Target, an FAD-binding oxidoreductase from Idiomarinaceae: MALTLDSKRQLTPSIMELTFVSSEPVNYEAGQFMQFRIPHLNEILSRHYSVATRPHPTRFVFNVRQLPPPSEGVPPGIGSNYLCNLEPGAHVDAIGPFGDFQLTKQNNHTQVFIGGGAGVAPLRALIQSELAADSPRRCIFFYGARYEKELCYRDEFERDERLNYIPVLSEVAKSDEWAGHTGFVHETAMKWLADENKNTLDVYVCGPPPMLKATLKSLADFGVPREQVRFDDFGI

Starting minibinder: MYRERPVLESELEMVKIIVEKAGGDPKKAVKLAKEGGWELNDFFNALKKYARENGIFDSDLTEETYDEYAYLFEDYY

This is the structural model for those sequences.
Amino acid sequence: MALTLDSKRQLTPSIMELTFVSSEPVNYEAGQFMQFRIPHLNEILSRHYSVATRPHPTRFVFNVRQLPPPSEGVPPGIGSNYLCNLEPGAHVDAIGPFGDFQLTKQNNHTQVFIGGGAGVAPLRALIQSELAADSPRRCIFFYGARYEKELCYRDEFERDERLNYIPVLSEVAKSDEWAGHTGFVHETAMKWLADENKNTLDVYVCGPPPMLKATLKSLADFGVPREQVRFDDFGI
Amino acid sequence: MYRERPVLESELEMVKIIVEKAGGDPKKAVKLAKEGGWELNDFFNALKKYARENGIFDSDLTEETYDEYAYLFEDYY
């Protein structure tokens, strides 16, 4: 399908939000991703990006990490530079929807979202979808970033009184004005969840490889049943 | 987590340049690529294919090595 870039904006110093529109309706679920077909010379590079909102028939929001500027004598990677450099009105081919990173069926479990960086995208979609339901389950969102200015959608998450939003910063000096949690997001999450019933938690994890690996290990060590833990690594 | 994917011919040409700049050291090459605008998974895929085609450090590029590089060169949070 052809997607047209409608708008882009800087979410954080390192992450852009890109909004695309399709000419035809697309039926997708919260947490699914699209495969972009990025042209380079006579070749096509395929890249996966999770849709960062609950479903809309023709609008697709993505969070795209901006790569460092090219270094002298180092050819840059192709992927997200192409997308970040598009102008509104540009067309890009995409395939989808794909993925099964979705909310569990209706139960009474606490919904726990643990994310970092651009991993916020599918988690935001899941959170929006759960909170839009007729009888939303309890939602807790642990979101890790290095610096305060790298927290995507901060005002949105803070405003939602039904969301227990817990940002965690890993690179805050003691002299900084940050009064919230510090350290690695998985550490804060496990401390917070220590008194919870492991059998009534549904956990959704998305973030860069070190965060994802540490979080999944911590959840297993804590004793959350494997079938209650889901993760997504396609949108990074 | 490391995800295997197809490598472009242009990516192999780019990897050659980066490996040469790194003095043939795969760890230095990964660091240069990350600092120079590559996603780790993309560069590691291209580096693995390049290494196999040139018969160099192929045995050093495993899923365990990928995890080490992700730990060293990705953002912590």
């Amino acid at each position: 399908m052809a997607l047209t870039l409608d708008s882009k904006r800087q979410l954080t110093p390192s992450i852009m939000e890109l909004t695309f529109v399709s000419s035809e309706p697309v039926n997708y679920e919260a947490g699914q991703f699209m495969q972009f077909r990025i042209p380079h010379l006579n070749e096509i590079l395929s890249r996966h990006y999770s849709v960062a909102t609950r479903p809309h028939p023709t609008r697709f929001v993505f969070n795209v990490r901006q790569l460092p500027p090219p270094s002298e004598g180092v050819p840059p990677g192709i992927g997200s530079n192409y997308l970040c450099n598009l102008e509104p009105g540009a067309h890009v081919d995409a395939i989808g929807p794909f993925g099964d990173f979705q909310l569990t069926k209706q139960n009474n479990h606490t919904q726990v979202f643990i994310g970092g960086g651009a991993g916020v995208a599918p988690l935001r979609a899941l959170i929006q979808s759960e909170l839009a339901a007729d009888s939303p389950r309890r939602c807790i969102f642990f979101y890790g970033a290095r610096y305060e200015k790298e927290l995507c959608y901060r005002d949105e998450f803070e405003r939602d009184e039904r969301l227990n939003y817990i940002p965690v910063l890993s690179e805050v000096a003691k002299s900084d004005e940050w009064a919230g949690h510090t350290g690695f997001v998985h550490e804060t999450a496990m401390k917070w969840l220590a008194d919870e019933n492991k059998n009534t938690l549904d956990v959704y994890v998305c973030g860069p490889p070190p965060m994802l690996k540490a979080t999944l290990k911590s959840l297993a060590d804590f004793g959350v049943p494997r079938e209650q833990v889901r993760f997504d690594d396609f949108g990074i | 987590m490391y995800r295997e994917r197809p490598v472009l011919e242009s990516e192999l040409e780019m990897v050659k340049i980066i490996v040469e700049k790194a003095g043939g050291d795969p760890k230095k090459a990964v660091k240069l690529a990350k600092e120079g605008g590559w996603e780790l998974n993309d560069f590691f895929n291209a580096l693995k294919k390049y290494a196999r085609e040139n018969g160099i450090f192929d045995s050093d590029l495993t899923e365990e090595t990928y995890d080490e590089y992700a730990y060293l060169f990705e953002d912590y949070y």

All structures and binding effects described here, however plausible, were computed rather than measured.

## Candidate 1: Lys34 to Thr

The prediction was that Lys34 to Thr, in the binder's second helix, strengthened binding. Lys34 had only grazed target Pro68, and Thr34 made no lasting contact. Elsewhere, binder Lys21 gained a hydrogen bond to the backbone of target Glu72, and the backbones of binder Gly37 and target Pro68 formed another. The benefit may therefore have been indirect, through better seating against this proline-rich target loop. Thr34 was carried into the working design.

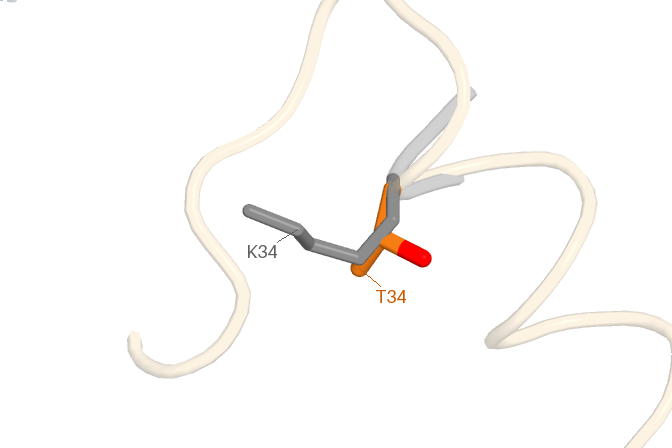
Lys34 to Thr, with the old side chain gray and the new one orange; target residues, blue in close-ups, were too distant to be drawn here. These views use one predicted model apiece and draw its polar contacts as dashes; the text follows the consensus of the predictions, so the two can differ.

## Candidate 2: Glu35 to Met

The Glu35 to Met mutant was expected to bind less avidly than the working design. At this second-helix position, both side chains merely brushed target Pro68, Pro69 and Ser71, so the contacts did not explain the decline. Glu35 was retained.

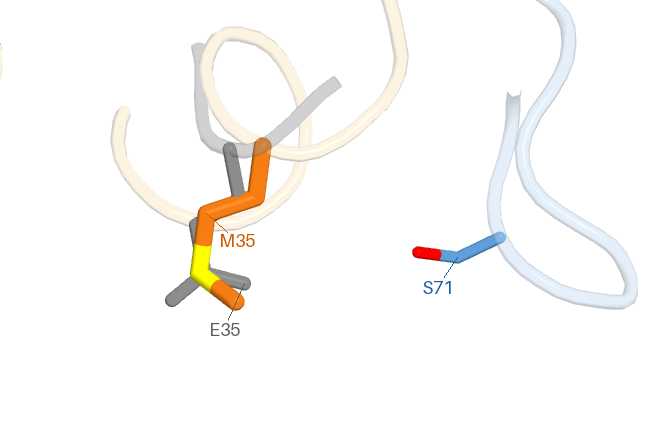
Glu35 to Met beside target Ser71.

## Candidate 3: Gly36 to Leu

The computed effect of Gly36 to Leu on binding was strongly negative. Gly36, at the end of the second helix, had lain lightly against target Pro68, Pro69 and Pro70. Leucine instead pressed on target Ser71 and Val74. Binder Gly37 gained a hydrogen bond to target Ser80, but the hydrogen bonds that had appeared with Thr34 were lost. A bulky side chain probably displaced the binder from its close fit against the loop, and the mutation was dropped.

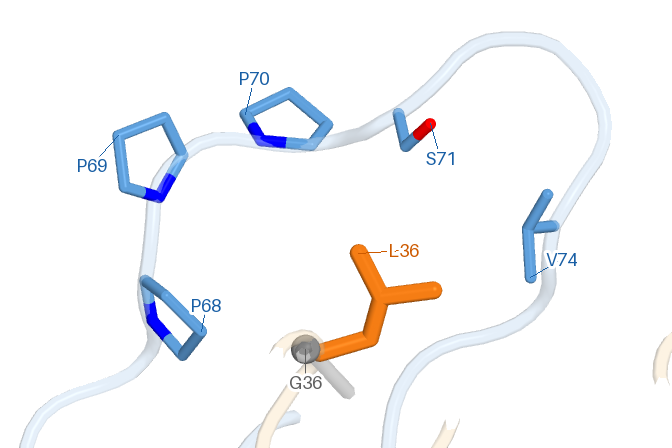
Gly36 to Leu with target Pro68, Pro69, Pro70, Ser71 and Val74.

## Candidate 4: Met14 to Trp

Met14 to Trp was predicted to disfavor complex formation. From the first helix, Met14 had rested on target Pro75 and Ile78; tryptophan kept both partners and also reached target His40. However, binder Lys21, Gly37 and Tyr77 lost their hydrogen bonds to the target backbone at Glu72, Pro68 and Gly117, respectively. The rigid ring may have shifted the binder where flexible methionine could adapt. Met14 stayed.

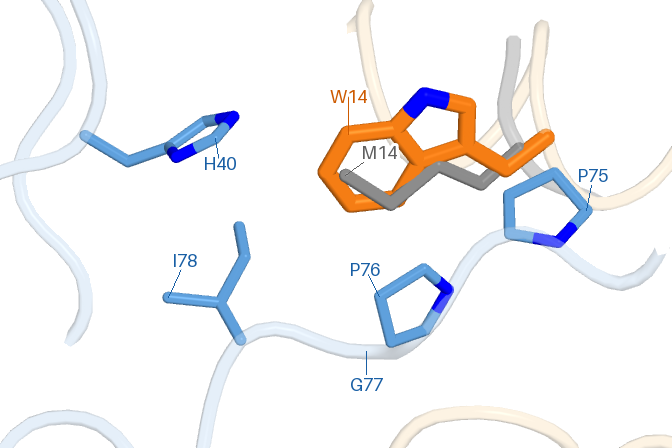
Met14 to Trp near target His40, Pro75 and Ile78.

## Candidate 5: Gly37 to Arg

In the Gly37 to Arg variant, modelled binding was weaker than in the working design. This loop glycine had formed backbone hydrogen bonds with target Pro68 and Gly77. Arginine preserved the Gly77 bond, hydrogen-bonded to target Asn81 and the backbone of Leu67 and Pro68, and lay along the neighboring prolines. Farther away, binder Arg5 left target Leu45, and binder Tyr77 lost its bond to target Gly117. The richer local contacts apparently did not offset these losses, or a possible backbone preference for glycine. Gly37 was kept.

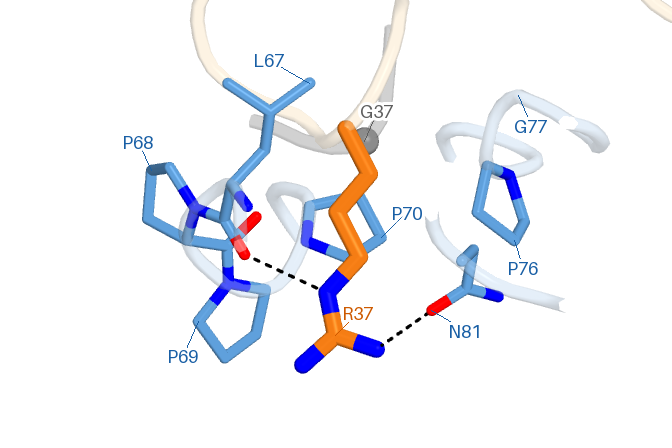
Gly37 to Arg among target Leu67, Pro68, Pro69, Pro70, Pro76, Gly77 and Asn81.

## Candidate 6: Asp75 to Phe

The calculations suggested that Asp75 to Phe weakened binding. In the binder's C-terminal loop, Asp75 had formed a salt bridge with target Arg146. Phenylalanine settled against target Phe184 and Pro210, while binder Tyr76 came into contact with Arg146. The distant hydrogen bonds to target Glu72 and Pro68 also disappeared. Hydrophobic contact seemed a poor exchange for the charge pair, and Asp75 remained.

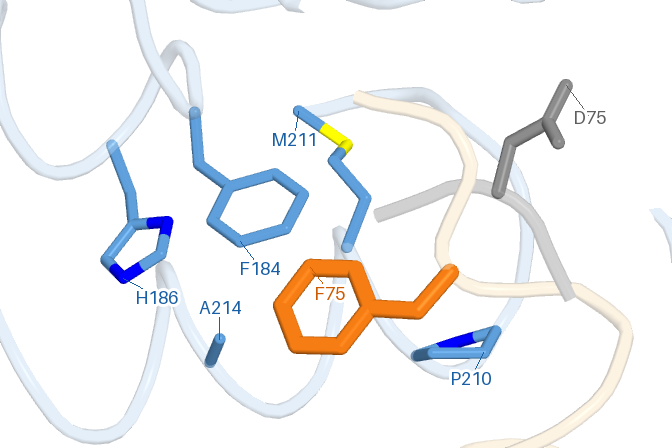
Asp75 to Phe, with the old binder laid onto the new pose, near target Phe184, Pro210 and Met211.

## Candidate 7: Glu39 to Asp

The Glu39 to Asp mutant was predicted to hold the target less tightly than the working design. From a binder loop, Glu39 had formed salt bridges with target Arg47 and Arg65 and leaned on target Leu67. Aspartate, with the same charge but one methylene fewer, made neither bridge and scarcely reached Arg65 and Leu67. Length thus appeared to matter along with charge, and a new salt bridge from binder Glu63 to target Lys213 did not compensate. The mutation was discarded.

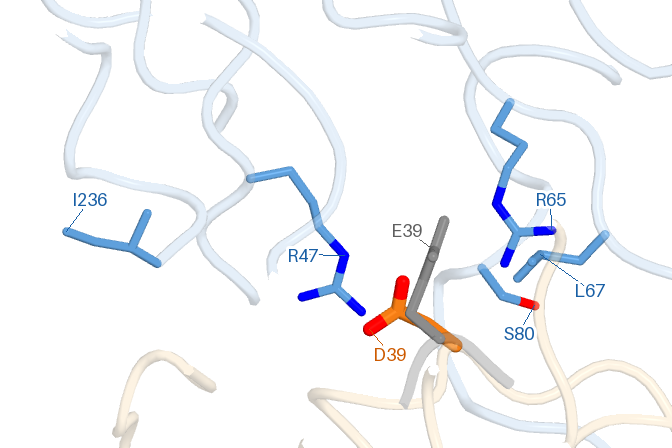
Glu39 to Asp with target Arg47, Arg65, Leu67 and Ser80.

## Candidate 8: Glu9 to Lys

The predicted effect of Glu9 to Lys on binding was positive. At the start of the first helix, either residue hydrogen-bonded through its backbone to target Glu43. Reversing the charge plausibly relieved repulsion from that glutamate, although lysine formed no salt bridge with it. Binder Glu11 gained a salt bridge to target Arg47, and binder Gly37 a backbone hydrogen bond to target Asn81. These gains apparently outweighed the departure of binder Met1 from target Leu212 and the shift of binder Arg5 from target Leu45 toward the like-charged Arg47. Lys9 joined Thr34 in the working design.

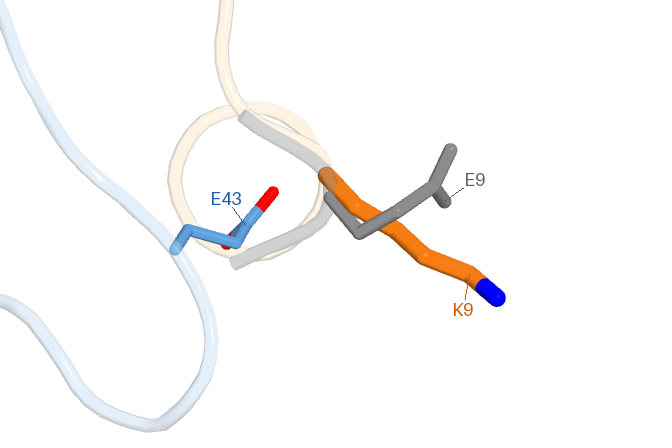
Glu9 to Lys beside target Glu43.

## Candidate 9: Tyr77 to Leu

Tyr77 to Leu left predicted complex formation essentially unaffected. The binder's terminal tyrosine had nestled among target Gly116, Gly117, Gly144, Ala145 and Pro208, hydrogen-bonding to the Gly117 backbone. Leucine gave up that bond but occupied much the same site and also touched target Arg146 and Met211. Contacts elsewhere were both gained and lost. Filling the site may have mattered more than the hydroxyl group, but with no clear advantage to leucine, Tyr77 stayed.

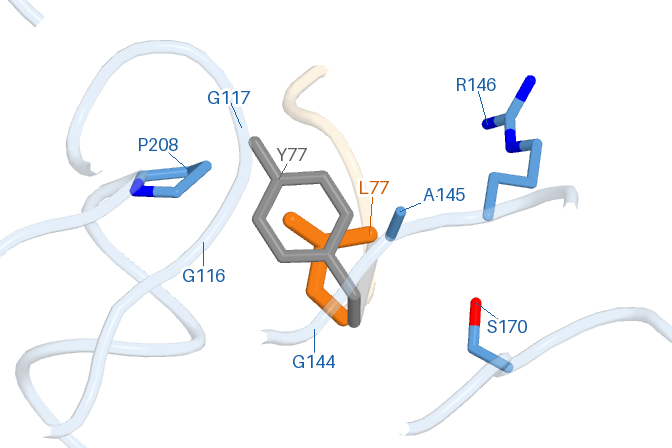
Tyr77 to Leu among target Gly116, Gly117, Gly144, Ala145, Arg146 and Pro208.

## Candidate 10: Gly36 to Met

In the Gly36 to Met variant, predicted binding was far weaker than in the working design. Glycine had skimmed the target loop at several residues between Pro68 and Pro76. The mutant could not be placed reliably on the target, so its contacts were unknown. Together with the leucine result, this suggested too little room for a large side chain, even a flexible one. Gly36 was retained.

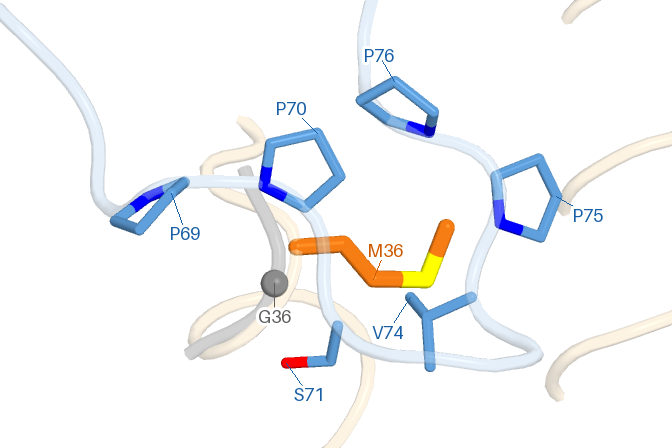
Gly36 to Met, with the variant laid onto the earlier design's pose, near target Pro69, Pro70, Ser71, Val74, Pro75 and Pro76.

## Candidate 11: Asp42 to Leu

The modelling indicated that Asp42 to Leu greatly weakened binding. Asp42, in the third helix, had formed a salt bridge with target Arg47. Leucine still touched the arginine but could not pair with its charge. Binder Gly37 also lost its hydrogen bonds to target Gly77 and Asn81, and binder Glu11 drew away from target Ile78. The salt bridge probably helped hold this whole region in register. The working design kept Asp42.

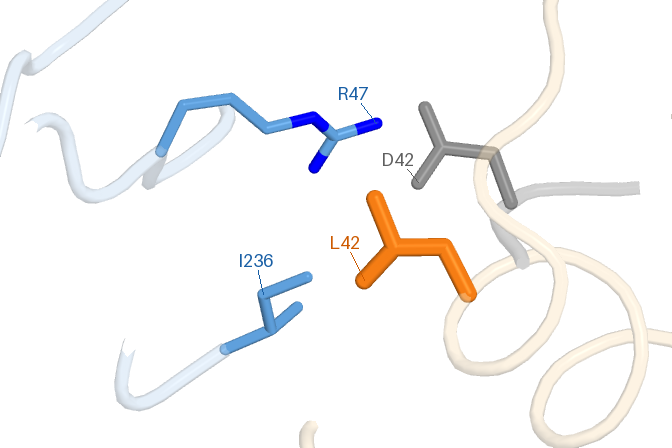
Asp42 to Leu with target Arg47 and Ile236.

## Candidate 12: Arg5 to Met

The Arg5 to Met mutant was expected to bind about as well as the working design. Arg5, in the N-terminal loop, had lain against target Arg47 despite their shared positive charge. Methionine maintained the contact without the charge, which suggested that the apparent repulsion had cost little. The mutation was not adopted.

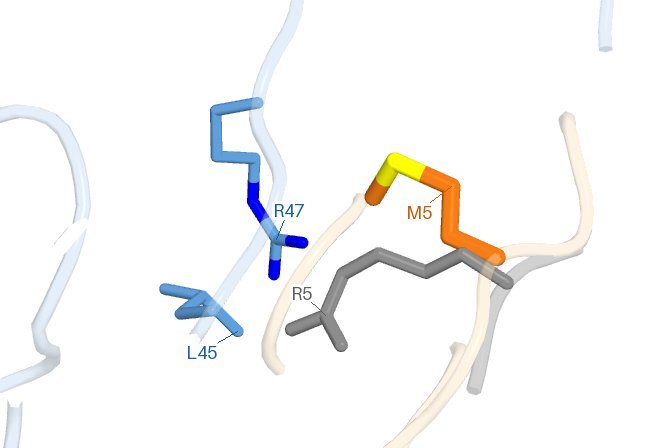
Arg5 to Met near target Leu45 and Arg47.

## Candidate 13: Glu39 to Tyr

The modelled effect of Glu39 to Tyr on binding was negative. In the working design, Glu39 paired with target Arg65, hydrogen-bonded to target Ser80 and touched target Leu67. Tyrosine instead bonded to the Arg65 backbone and lay against that residue and target Ile236, while binder Gly37 lost its bonds to target Gly77 and Asn81. As with aspartate, the likely shortcoming was the absence of a carboxylate within reach of Arg65. Glu39 remained.

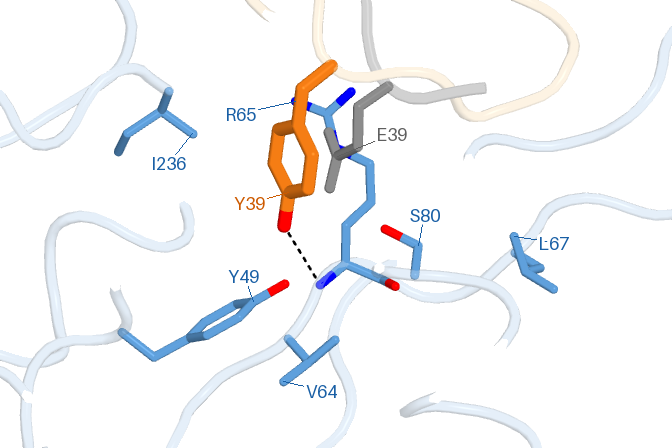
Glu39 to Tyr with target Arg65, Leu67, Ser80 and Ile236.

## Candidate 14: Asp42 to Asn

Asp42 to Asn was computed to disfavor complex formation. The neutral amide, nearly the same shape as aspartate, stayed against target Arg47 but lost the salt bridge. Binder Gly37 again lost its hydrogen bonds, and new contacts from binder Glu74 and Tyr76 to target Pro210 and Met211 did not make up the difference. The penalty was milder than with leucine, perhaps because asparagine was still polar, but both results pointed to a need for negative charge. Asp42 was kept.

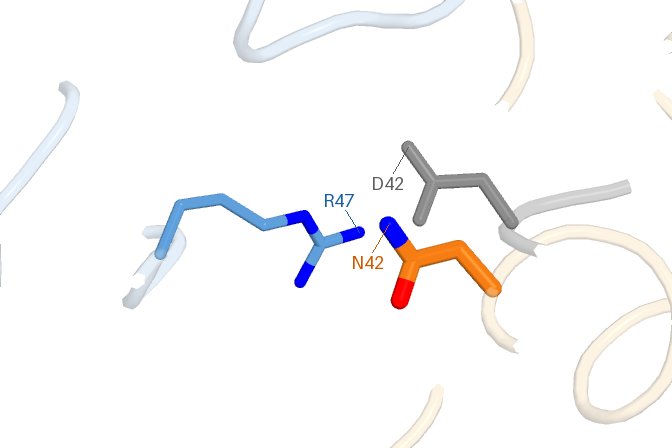
Asp42 to Asn beside target Arg47.

## Candidate 15: Glu11 to Ala

In the Glu11 to Ala variant, the computed association was much weaker than in the working design. From the first helix, Glu11 had formed a salt bridge with target Arg47 and rested on target Ile78; alanine made no persistent contact. Binder Met14, Lys21 and Gly37 also lost their respective interactions with target Ile78, Val74 and Gly77. Although binder Glu39 took up a bridge to Arg47, it apparently could not replace Glu11 in securing the first helix. The mutation was rejected.

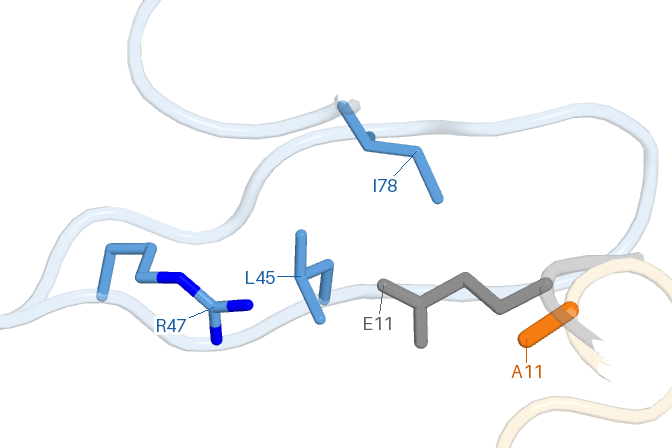
Glu11 to Ala with target Leu45, Arg47 and Ile78.

## Candidate 16: Trp38 to Tyr

The prediction was that Trp38 to Tyr sharply weakened binding. This loop tryptophan had covered target Pro76 and Gly77 and hydrogen-bonded to the backbone of target Pro75. No trustworthy arrangement of the mutant complex emerged, so tyrosine's contacts could not be assessed. Its smaller ring and differently placed donor may have been unable to supply the packing and hydrogen bond together. Trp38 stayed.

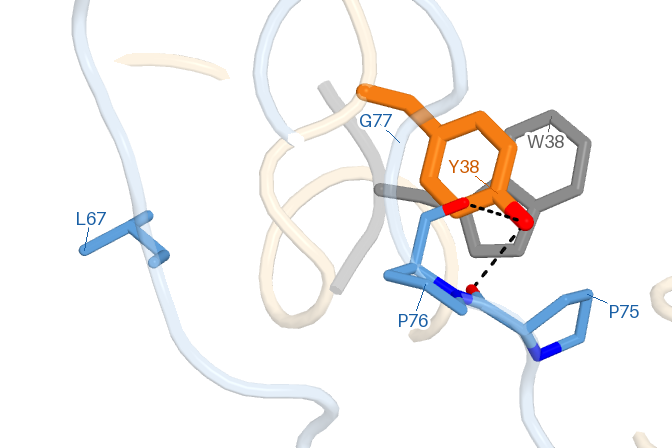
Trp38 to Tyr near target Leu67, Pro75, Pro76 and Gly77.

## Candidate 17: Asp67 to Asn

The Asp67 to Asn mutant was predicted to bind much as the working design did. This fourth-helix position exchanged a salt bridge with target Lys213 for contact with target Pro210. Elsewhere, binder Arg3 engaged target Phe33, Ser50 and Asp232, while binder Glu74 lost its bridge to target Arg65. These changes may have balanced out, or binder Glu63, which also paired with Lys213, may have made Asp67 dispensable. The working design was unchanged.

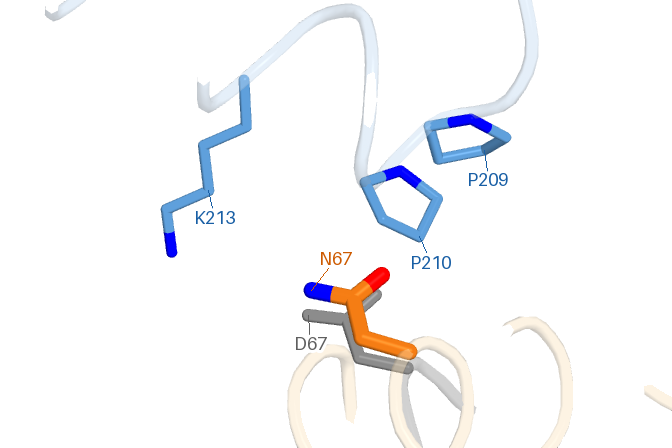
Asp67 to Asn with target Pro209, Pro210 and Lys213.

## Candidate 18: Glu35 to Ala

The predicted effect of Glu35 to Ala on binding was strongly negative. Glutamate had made only glancing contact with target Pro68, Pro69 and Ser71, as alanine did with target Leu67 and Pro68, so direct contacts did not explain the result. Nearby, however, binder Gly37 lost its bonds to target Gly77 and Asn81, and binder Glu39 left target Leu67. Since methionine had also fared worse, glutamate may have supported the adjoining binder loop indirectly. Glu35 was retained.

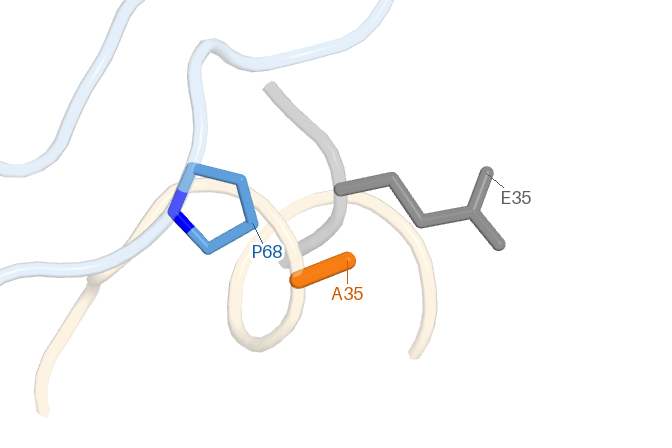
Glu35 to Ala beside target Pro68.

## Final design and target preferences

The best design combined Lys34 to Thr and Glu9 to Lys. It was predicted to bind far better than the starting design, and its interface was modelled with confidence.

Final sequence: MYRERPVLKSELEMVKIIVEKAGGDPKKAVKLATEGGWELNDFFNALKKYARENGIFDSDLTEETYDEYAYLFEDYY

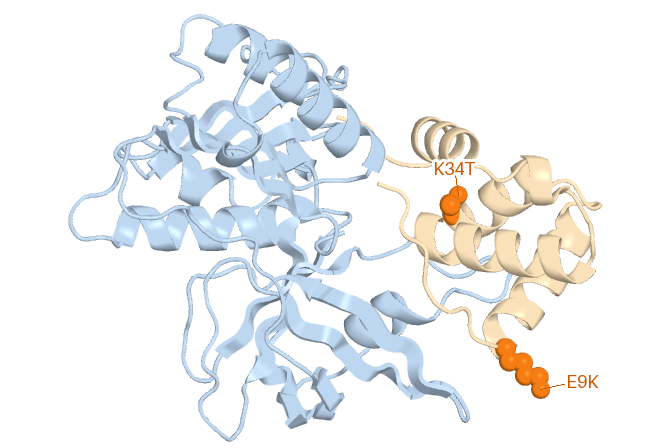
The whole final complex, with the target pale blue, the binder pale orange, and the side chains of binder Lys9 and Thr34 as orange spheres.

The predictions favored acidic binder residues facing the target's arginines: Glu11 and Asp42 at Arg47, the full length of Glu39 at Arg65, and Asp75 at Arg146. Against the target's proline-rich loop, they favored glycine at binder positions 36 and 37, tryptophan at 38 and methionine over tryptophan at 14. They also preferred lysine at binder position 9, near target Glu43, along with threonine at 34 and glutamate at 35, both probably acting indirectly.

Binder position 77 accepted tyrosine or leucine, and positions 5 and 67 tolerated the neutral replacements tried. The predictions disfavored neutralizing or shortening the acids at binder positions 11, 39, 42 and 75, and adding bulk against the target loop, even when the larger side chain made new contacts of its own.